# Designing a minibinder against a citrate/malate sensor kinase: a round-by-round review

The most distinctive feature of this site is a tryptophan, a broad aromatic side chain lying among greasy neighbours on a helical surface. It belongs to the sensor histidine kinase regulating citrate/malate metabolism from Paenibacillus, of which the chain below may be one domain. Proteins of this family sense a signal and relay it by phosphorylation. The binder is a minibinder of 92 residues.

Target sequence: MMSKRPDYEQLVLDYAQSPAAAAAEDGDSEQNLRFIRLLNHYRHDWMNEIQVLFGYVKLKKYDKLESLMEKIKHKVQIESYVAKLGIPDLIVYLLAYQTEVREITLSIIMKQEIHLDELSVDPHRIYVMVREVMETFKHNARLAAEGEHALELHLLQEKDALLVRFVYQGDVKEASLMQSLQRIRQASVPGEAWEAVQVKENEAAVSILLLLNT

Starting design: GDDDDDDDDDDDDDDDDDDDDDDDDDDDDDKRFRLFVRFLEIFWFLFLRVLENIAEKLPSGGEALLIEIIEEPAEEFDKQFDKSVERFAHSS

A model of the two together, with the target as the first chain:
């Protein structure tokens, strides 16, 4: 049984109670624990999908097998694209959001590899802007309580601009969400053009264009 | 030679203390991030290898292939995860 290996939740607990964690309780222990949690989430997801693949092969459900294989290839490609964005804080934020935020199902949509740290935009500003918008959607999902909430993050690089688009599906606290988005917009810097802000009862969309200089 | 120089520090305005401290902190955070990415890349390689094995070997047939196609890479994945936990436990 592929899941018979040592209980990874116990391994994480063992680390959290270890002398190394006690001695490094500032940021080092928390960062190590966060990375272990993230890797454990990927282990869980991967093992679950392997079991489903195994089942489809044994049951000769080749249509479902082919569909799942394509889904997995796409997921791995996107995760690889995210890890190559070049902004460590953003990369960790996105991967942690995807695995730890239970209120929202995050999908990251990229058609090609993008190296944000090689663009003519301050990498820290990209991280802060993306984080603040995504935290606003997380807060909205928490206020909406039960129900299914989905967030798409689209990253598309063009010659003169990086498009950052957020598409939210689910119950929306319209006044609260719009107010929070407007605060983020008011704090924007030159070169961050908010092309669209749409807030409706069950969906919201934000499009921000980061103008790339020569 | 270190101690008799004593800090006349010619002072190119460089603030060696600040630079050293910043470099040390950035090095540790960067090492942890690179270690994390390294294991992610290993996980993705193993996962993609399973998919390639299915696409390549399944048309040839044989249930014995399930062990080599799926179970052996899955066992290697668990071993790599255990290594990651050990490496992070000793990285600080």
């Amino acid at each position: 049984m592929m899941s018979k290996r040592p209980d990874y939740e116990q391994l994480v607990l063992d680390y959290a109670q270890s002398p190394a964690a006690a001695a490094a309780e500032d940021g080092d222990s928390e960062q190590n624990l966060r990375f272990i949690r993230l890797l454990n989430h990927y282990r869980h997801d991967w093992m679950n999908e392997i079991q489903v693949l195994f089942g489809y092969v044994k049951l000769k459900k080749y249509d479902k097998l082919e569909s799942l294989m394509e889904k997995i290839k796409h997921k791995v490609q996107i995760e690889s694209y995210v890890a190559k964005l070049g902004i460590p804080d953003l990369i960790v934020y996105l991967l942690a959001y995807q695995t730890e935020v239970r209120e929202i199902t995050l999908s990251i949509i990229m058609k090609q590899e993008i190296h944000l740290d090689e663009l003519s935009v301050d990498p820290h500003r990209i991280y802060v802007m993306v984080r603040e918008v995504m935290e606003t959607f997380k807060h909205n999902a928490r206020l909406a309580a039960e129900g299914e909430h989905a967030l798409e993050l689209h990253l598309l690089q063009e010659k003169d601009a990086l498009l950052v688009r957020f598409v939210y599906q689910g119950d929306v606290k319209e006044a609260s969400l719009m107010q929070s988005l407007q605060r983020i917009r008011q704090a924007s810097v030159p070169g961050e053009a908010w092309e669209a802000v749409q807030v409706k009862e069950n969906e919201a969309a934000v499009s921000i264009l980061l103008l790339l200089n020569t | 030679g270190d101690d008799d120089d004593d800090d006349d520090d010619d002072d190119d305005d460089d603030d060696d203390d600040d630079d050293d401290d910043d470099d040390d902190d950035d090095d540790d955070d960067d090492k942890r991030f690179r270690l994390f990415v390294r294991f992610l890349e290993i996980f993705w390689f193993l996962f993609l290898r399973v998919l390639e094995n299915i696409a390549e070997k399944l048309p040839s047939g044989g249930e014995a292939l399930l062990i080599e196609i799926i179970e052996e890479p899955a066992e290697e994945f668990d071993k790599q995860f255990d290594k990651s936990v050990e490496r992070f436990a000793h990285s600080s």

That tryptophan is the target's W46. Around it lie I50, L53, I72 and V76, with L39, Y42 and F35 further along and P88, I91 and V92 at one edge. Charge is scattered through this greasy ground: D28, E79, R43 and R5. The binder meets the site with its second and third helices, and its phenylalanines do much of the touching.

Everything here, structures and outcomes alike, is computed: complexes are predicted and judged by how good their interfaces look, and nothing has been measured. Whether any of these designs really binds is unknown. Each round is compared with the current lead, which at first is the starting design.

## Round 1: D28K/F36L/W44R

All three mutations fall on the binder's second helix. D28 has no steady contact with the target. F36 fills a greasy patch formed by F35, L38, L39 and L95, while W44 lies against V76, E79 and S80 and hydrogen-bonds to E79.

The modelled interaction gets much weaker, and the starting design stays the lead. The model no longer settles on a reliable placement, so there are no new contacts to read. Two aromatic side chains are lost at once, which may be part of the trouble, but this round cannot divide the blame.

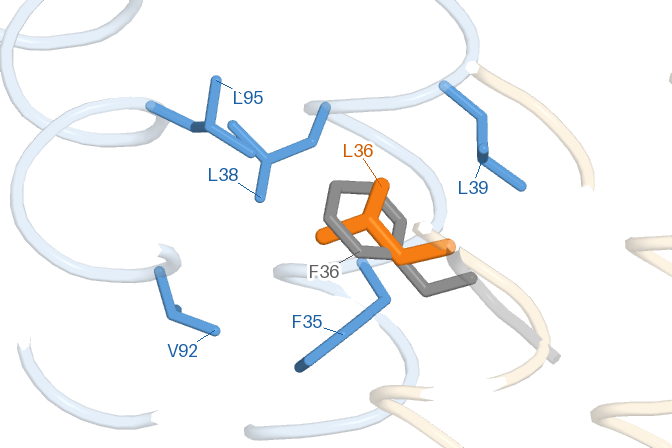
Close-up of F36L beside the target's F35, L38, L39, V92 and L95, with the old side chain in gray, the new one in orange and the target in blue. Each close-up shows one of several predicted models, with close polar atoms joined by dashes; the text goes by what most predictions agree on, which may be fewer bonds.

## Round 2: F36V/I70L/D78L

F36 is changed again, this time to valine. I70, on the third helix, rests against the target's F54. D78, on the same helix, lies along R5 and forms a salt bridge with R43.

By the model, this variant is far less likely to bind, and the lead is unchanged. Its pose is too uncertain to give contacts. Leucine at 78 carries no charge and cannot pair with an arginine, a plausible contributor alongside the smaller side chain at 36.

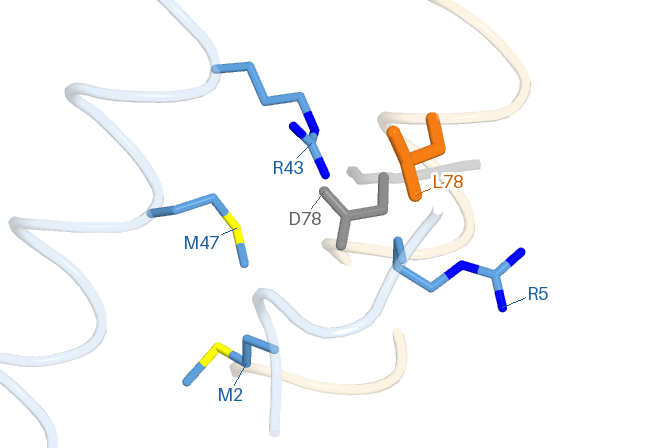
Close-up of D78L, laid onto the earlier design's pose, near the target's M2, R5, R43 and M47.

## Round 3: F36L

Here F36L stands alone, so whatever happens belongs to it. The phenylalanine it replaces touches F35, L38, L39 and L95.

The modelled interaction again becomes much weaker, and the mutation is dropped. L36 still reaches F35 and L38 but loses L39 and L95. Nearby, the binder's F43 shifts from L39 towards Y42 and W46. The likely reason is size: leucine is greasy too, but smaller than phenylalanine, and it covers less of this patch.

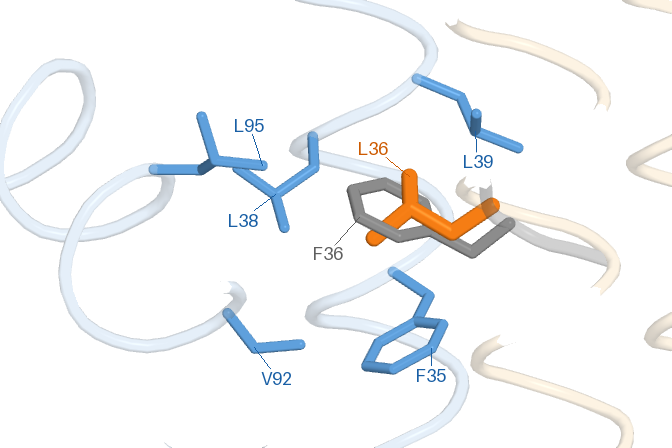
Close-up of F36L with the target's F35, L38, L39, V92 and L95.

## Round 4: L51V/I67E/S91I

L51, on the second helix, sits against M69, I72 and K73. I67, on the third helix, has no steady contact, and S91, in the loop at the binder's end, only grazes N32.

This version is more likely to bind, by the model, and all three mutations carry forward as the current lead. V51 keeps all three of its neighbours, E67 still touches nothing firmly, and I91 now makes a hydrogen bond to N32 through its backbone. The binder's D25 and D28 both end up near the target's D28, like charges that should not help. The contacts do not say which mutation brings the gain.

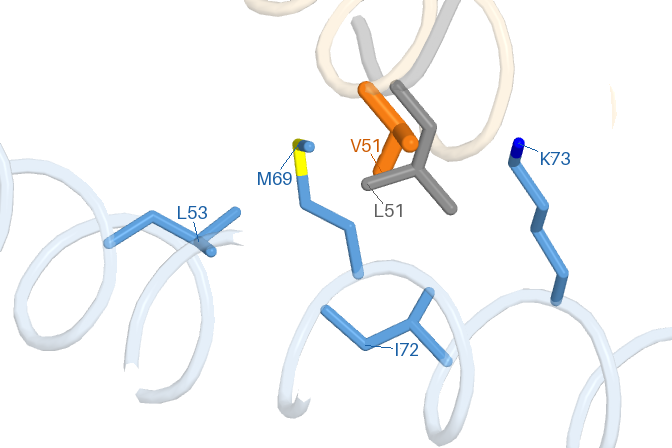
Close-up of L51V with the target's L53, M69, I72 and K73.

## Round 5: W44R

W44R returns, now by itself. In the lead, W44 lies against V76, E79 and S80 and hydrogen-bonds to E79.

The modelled interaction gets weaker, so W44 stays. R44 still rests on V76 and S80, but its link to E79 is gone, and I91 loses its backbone hydrogen bond to N32. An arginine might be expected to pair with a glutamate, yet no such pairing appears. The likely cost is the tryptophan's broad aromatic surface, given up without a charge pair in return.

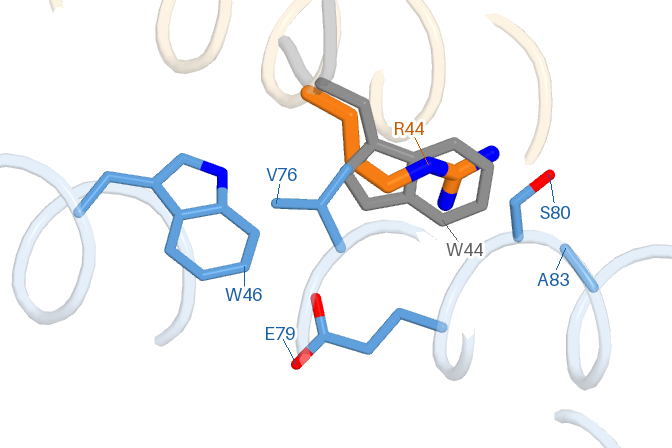
Close-up of W44R with the target's W46, V76, E79, S80 and A83.

## Round 6: F33E/L46I/E71A

F33, near the start of the second helix, sits in the greasy corner made by P88, I91 and V92. L46 makes only slight contact with W46, and E71, on the third helix, is just within reach of M1 and M2.

The variant is far less likely to bind, by the model, and the lead stands. No dependable pose emerges. Glutamate puts a charge where F33 had greasy company, which is a reasonable suspect, though the three changes arrive together.

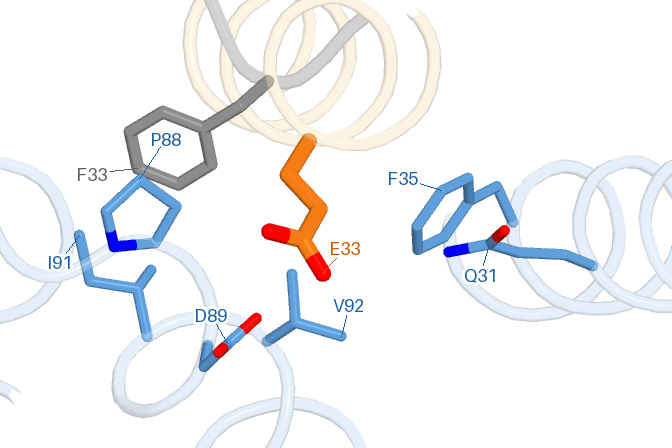
Close-up of F33E with the target's Q31, F35, P88, D89, I91 and V92.

## Round 7: F33Y/F39D/L66K

F33 now becomes tyrosine. F39, one of the second helix's greasy contacts, leans on L39. L66, on the third helix, covers F54 and V57.

A much weaker modelled interaction follows, and nothing is kept. Y33 does find partners: it hydrogen-bonds to Q31 and D89 and still touches P88 and V92. D39 and K66, however, have no steady contact at all. Two charged side chains in place of greasy ones probably account for more of the loss than the tyrosine does, but no variant separates them.

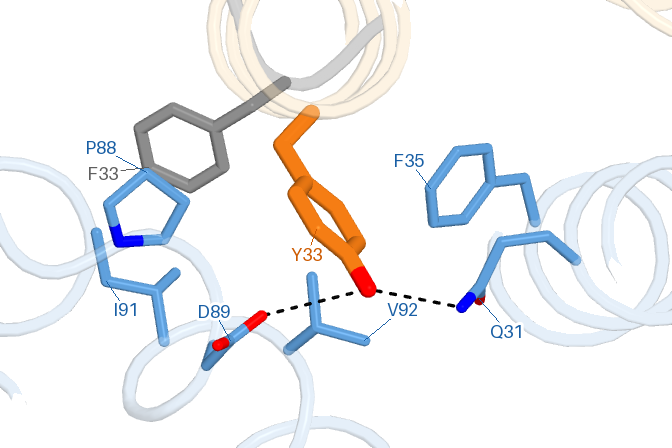
Close-up of F33Y with the target's Q31, F35, P88, D89, I91 and V92.

## Round 8: I91L

This single mutation swaps one greasy residue for another of the same size in the end loop. I91 holds N32 through a backbone hydrogen bond.

The modelled interaction is essentially unchanged, and I91 remains in the lead. L91 has no steady contact, so the bond to N32 disappears, while the binder's L46 gains a contact with W46. The even result suggests that the loop's hold on N32 counts for little in the prediction.

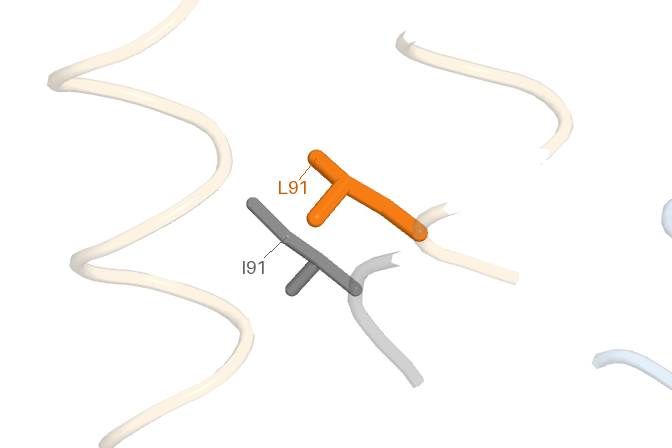
Close-up of I91L, where no target residue is close enough to be drawn.

## Round 9: L35V/W44R/F47W

L35, on the second helix, has no steady contact. W44 has the contacts described in round 5. F47 reaches W46, E49, I50, I72 and V76, at the centre of the site.

The model now favors a stronger interaction, and all three mutations join the current lead. W47 keeps every contact of F47 and adds L53. R44 rests on V76 and hydrogen-bonds to Q77, and V35 still touches nothing firmly. Since W44R alone was a setback, the larger aromatic at 47 may well be what helps, but F47W is never tried without its companions.

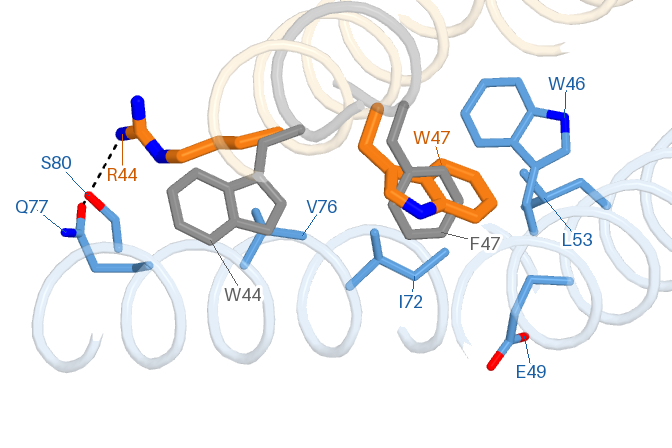
Close-up of F47W and W44R with the target's W46, E49, L53, I72, V76, Q77 and S80.

## Round 10: F43L

F43, one turn of helix before W47, lies against Y42 and W46. The mutation trades its aromatic ring for a smaller greasy side chain.

By the model, the design becomes more likely to bind, and L43 enters the current lead. L43 touches the same two residues, while W47 gives up its contact with L53. The contacts alone do not explain the gain; perhaps the smaller side chain simply fits better in this crowded stretch.

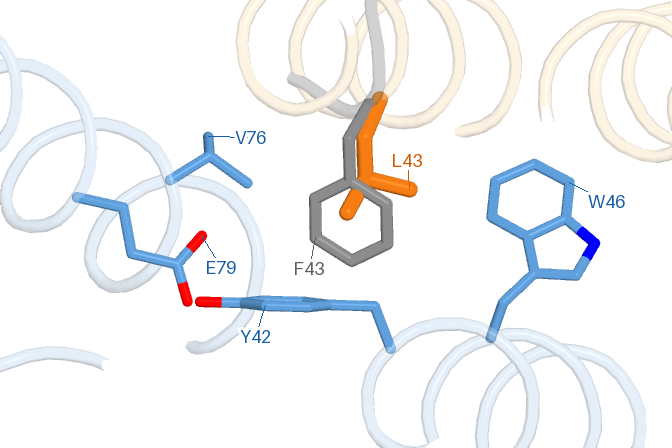
Close-up of F43L with the target's Y42, W46, V76 and E79.

## Round 11: D28K/F36L/W47M

The binder's D28 sits close to the target's D28, two like charges facing each other. F36 touches F35, L38, L39, Y42 and L95. W47 covers W46, E49, I50, I72 and V76.

The modelled interaction gets weaker, and the lead is retained. K28 does form a salt bridge with the target's D28, just as opposite charges should. Yet L36 loses L38 and Y42, and M47 loses E49 and V76. The new charge pair apparently does not repay the aromatic surface given up elsewhere.

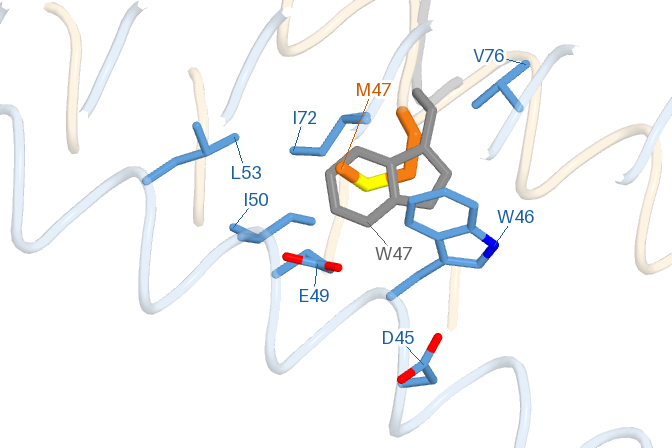
Close-up of W47M with the target's D45, W46, E49, I50, L53, I72 and V76.

## Round 12: W47M

Now W47M is tested alone against the same lead, where W47 has the five contacts just listed.

It is far less likely to bind, by the model, and W47 stays. M47 keeps only W46 and I72. R44 picks up E79 and S80, and A74 gains W46, but neither compensates. Methionine is flexible and greasy but has no aromatic ring, and it seems unable to cover what tryptophan covers. The loss is larger than in round 11, so D28K and F36L together may soften it.

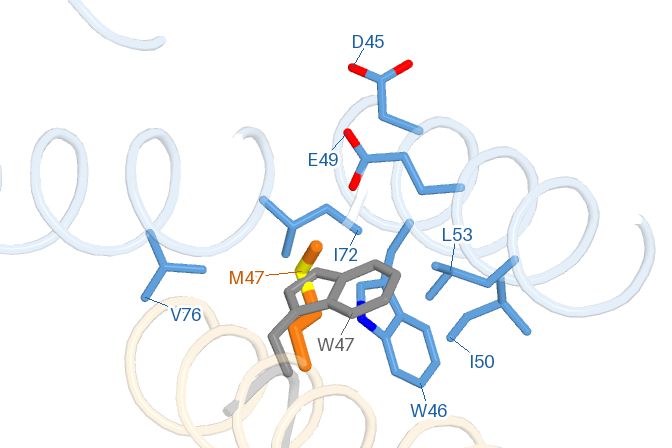
Close-up of W47M with the target's D45, W46, E49, I50, L53, I72 and V76.

## Round 13: F33R/E71G/F81N

F33 still occupies the corner of P88, I91 and V92. E71 has no steady contact. F81, on the third helix, spans L11, L39, N40 and R43.

The modelled interaction gets much weaker, the pose becomes unreliable, and the lead holds. Arginine brings charge and asparagine brings polarity to places where phenylalanine had greasy neighbours. Either could hurt, and the round does not tell them apart.

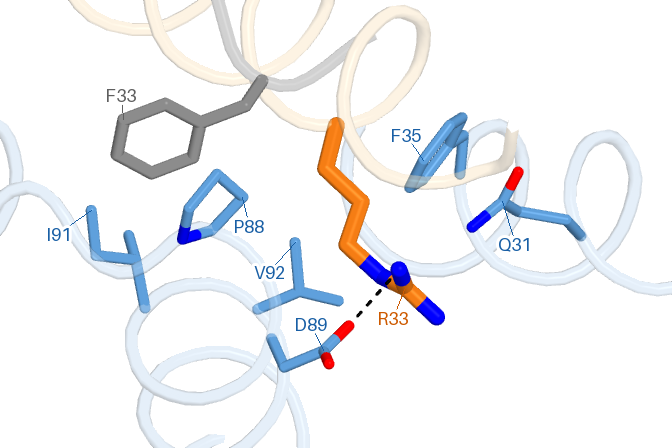
Close-up of F33R with the target's Q31, F35, P88, D89, I91 and V92.

## Round 14: R44Y/F77Y/D78T

R44 rests on V76. F77, on the third helix, lies against R43 and W46, and D78 touches R5 and forms a salt bridge with it.

This combination is far less likely to bind, by the model, and none of it is adopted. Again the prediction offers no trustworthy placement. Threonine has no charge with which to answer R5, so the lost salt bridge is one likely factor among three changes.

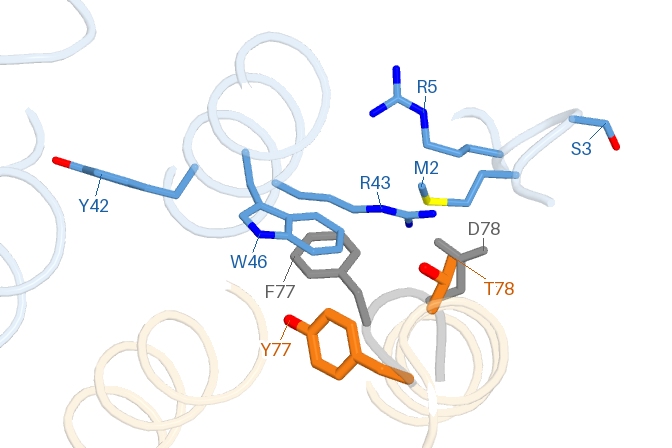
Close-up of F77Y and D78T with the target's M2, S3, R5, Y42, R43 and W46.

## Round 15: F39Y/E67A/E71L

F39 touches L39 and Y42. E67, which arrived in round 4, now lies against F54, and E71 remains without a steady partner.

The modelled interaction becomes much weaker, and the lead is unchanged. The pose is not dependable enough to show what replaces the old contacts. Tyrosine's added polarity beside L39 might be unwelcome, but the two other changes leave that open.

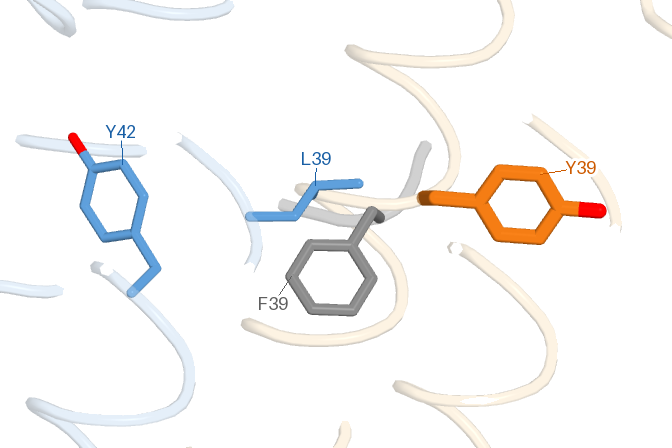
Close-up of F39Y with the target's L39 and Y42.

## Round 16: D29Q

D29, near the start of the second helix, has no steady contact in the current lead. The mutation removes its negative charge and keeps a polar side chain.

The variant is less likely to bind, by the model, so D29 stays. Q29 comes only marginally near Q31, and V85, far along the third helix, loses I36. These small shifts do not explain the result.

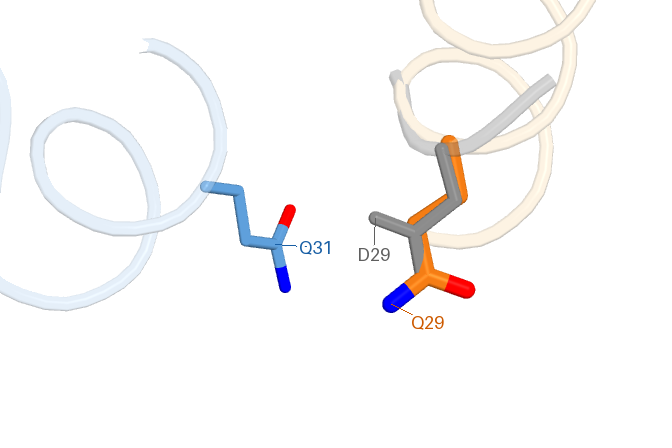
Close-up of D29Q with the target's Q31.

## Round 17: L43E/D82V/I91V

L43 lies against Y42 and W46. D82, on the third helix, forms a salt bridge with R5, and I91 holds N32 through its backbone.

The modelled interaction gets weaker, and all three mutations are set aside. E43 leaves its greasy neighbours and ends up near E79, a like charge. V82 touches P6 but no longer pairs with R5, while V91 keeps the backbone hydrogen bond. One unfavourable charge gained and one favourable pair lost would fit the decline, though their shares are unknown.

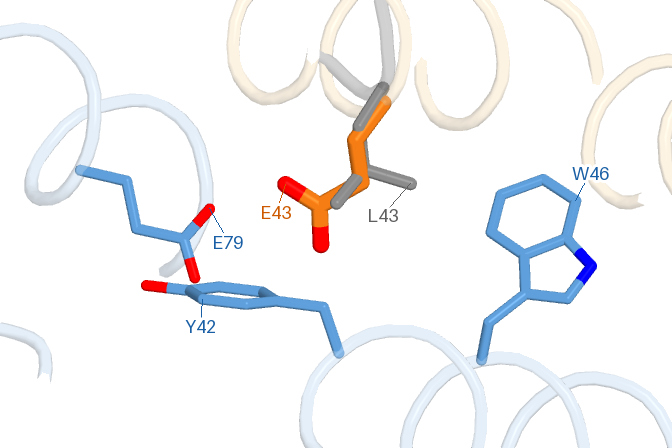
Close-up of L43E with the target's Y42, W46 and E79.

## Round 18: F33A/L66R/D78E

F33 has its usual three neighbours, L66 covers F54 and V57, and D78 pairs with R5.

The model gives a much weaker interaction, and the lead stays as it was. A33 reaches only P88, and R66 keeps F54 but not V57. E78 still touches R5, while its salt bridge moves to R43. Because a charge pair survives, the shrunken greasy contacts at 33 and 66 look the likelier cause, without proof of either.

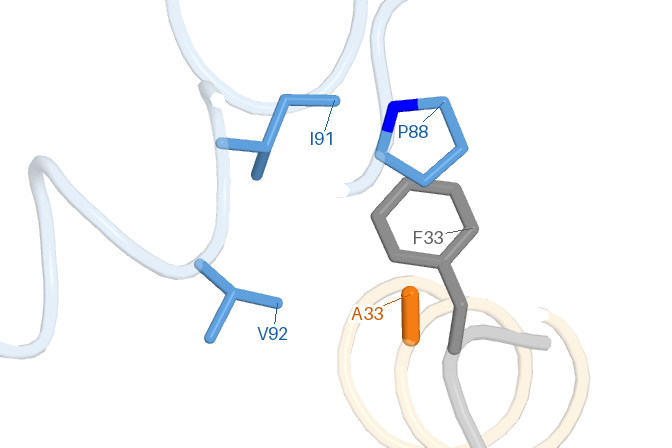
Close-up of F33A with the target's P88, I91 and V92.

## The design that stands

The lead from round 10 is the overall best. It differs from the start by L35V, F43L, W44R, F47W, L51V, I67E and S91I, and its modelled interaction is far stronger than the starting design's.

Final design: GDDDDDDDDDDDDDDDDDDDDDDDDDDDDDKRFRVFVRFLEILRFLWLRVVENIAEKLPSGGEALLEEIIEEPAEEFDKQFDKSVERFAHIS

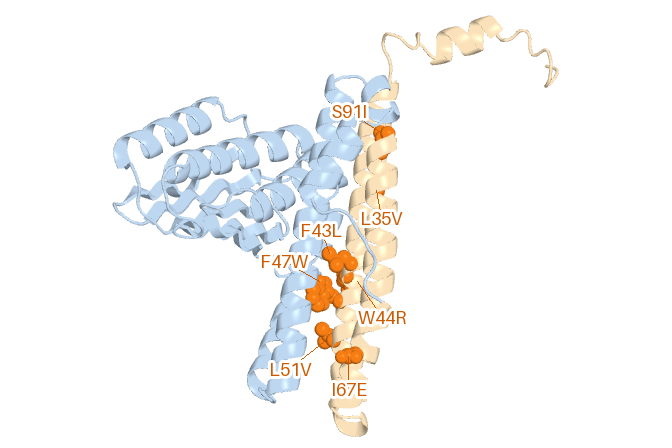
The whole final complex, with the target in pale blue, the binder in pale orange and the side chains that differ from the start as orange spheres.

## What this target wants from a binder

The predictions favor a greasy, largely aromatic second helix. Position 36 wants phenylalanine: leucine alone costs a great deal. Position 47 wants tryptophan in the final setting, where it covers W46 and its neighbours and methionine falls far short. Position 43 is different, since leucine does better there than phenylalanine, and glutamate appears only in a losing group.

Phenylalanine also looks worth keeping at 33, beside P88, I91 and V92. Tyrosine, glutamate, arginine and alanine all appear there in badly losing variants, though always with other changes. The same caution applies to F39, F77 and F81, and to leucine at 66, where lysine and arginine both came in losing groups.

Charge seems to suit the edge near R5 and R43. Acids at 78 and 82 can pair with these arginines, and replacements there came only in losing combinations, including one that kept the acid at 78. Lysine at 28 can pair with the target's D28 but has never been tested alone. D29 is best left in place, for reasons the contacts do not show.

Position 44 depends on its surroundings: arginine is a setback alone, yet part of a gain alongside L35V and F47W. At 91, isoleucine and leucine score alike, so the loop is a poor place to look for improvement. Above all, the predictions advise against trading the central aromatics for smaller side chains, or placing charge in the greasy patches without a partner of opposite charge.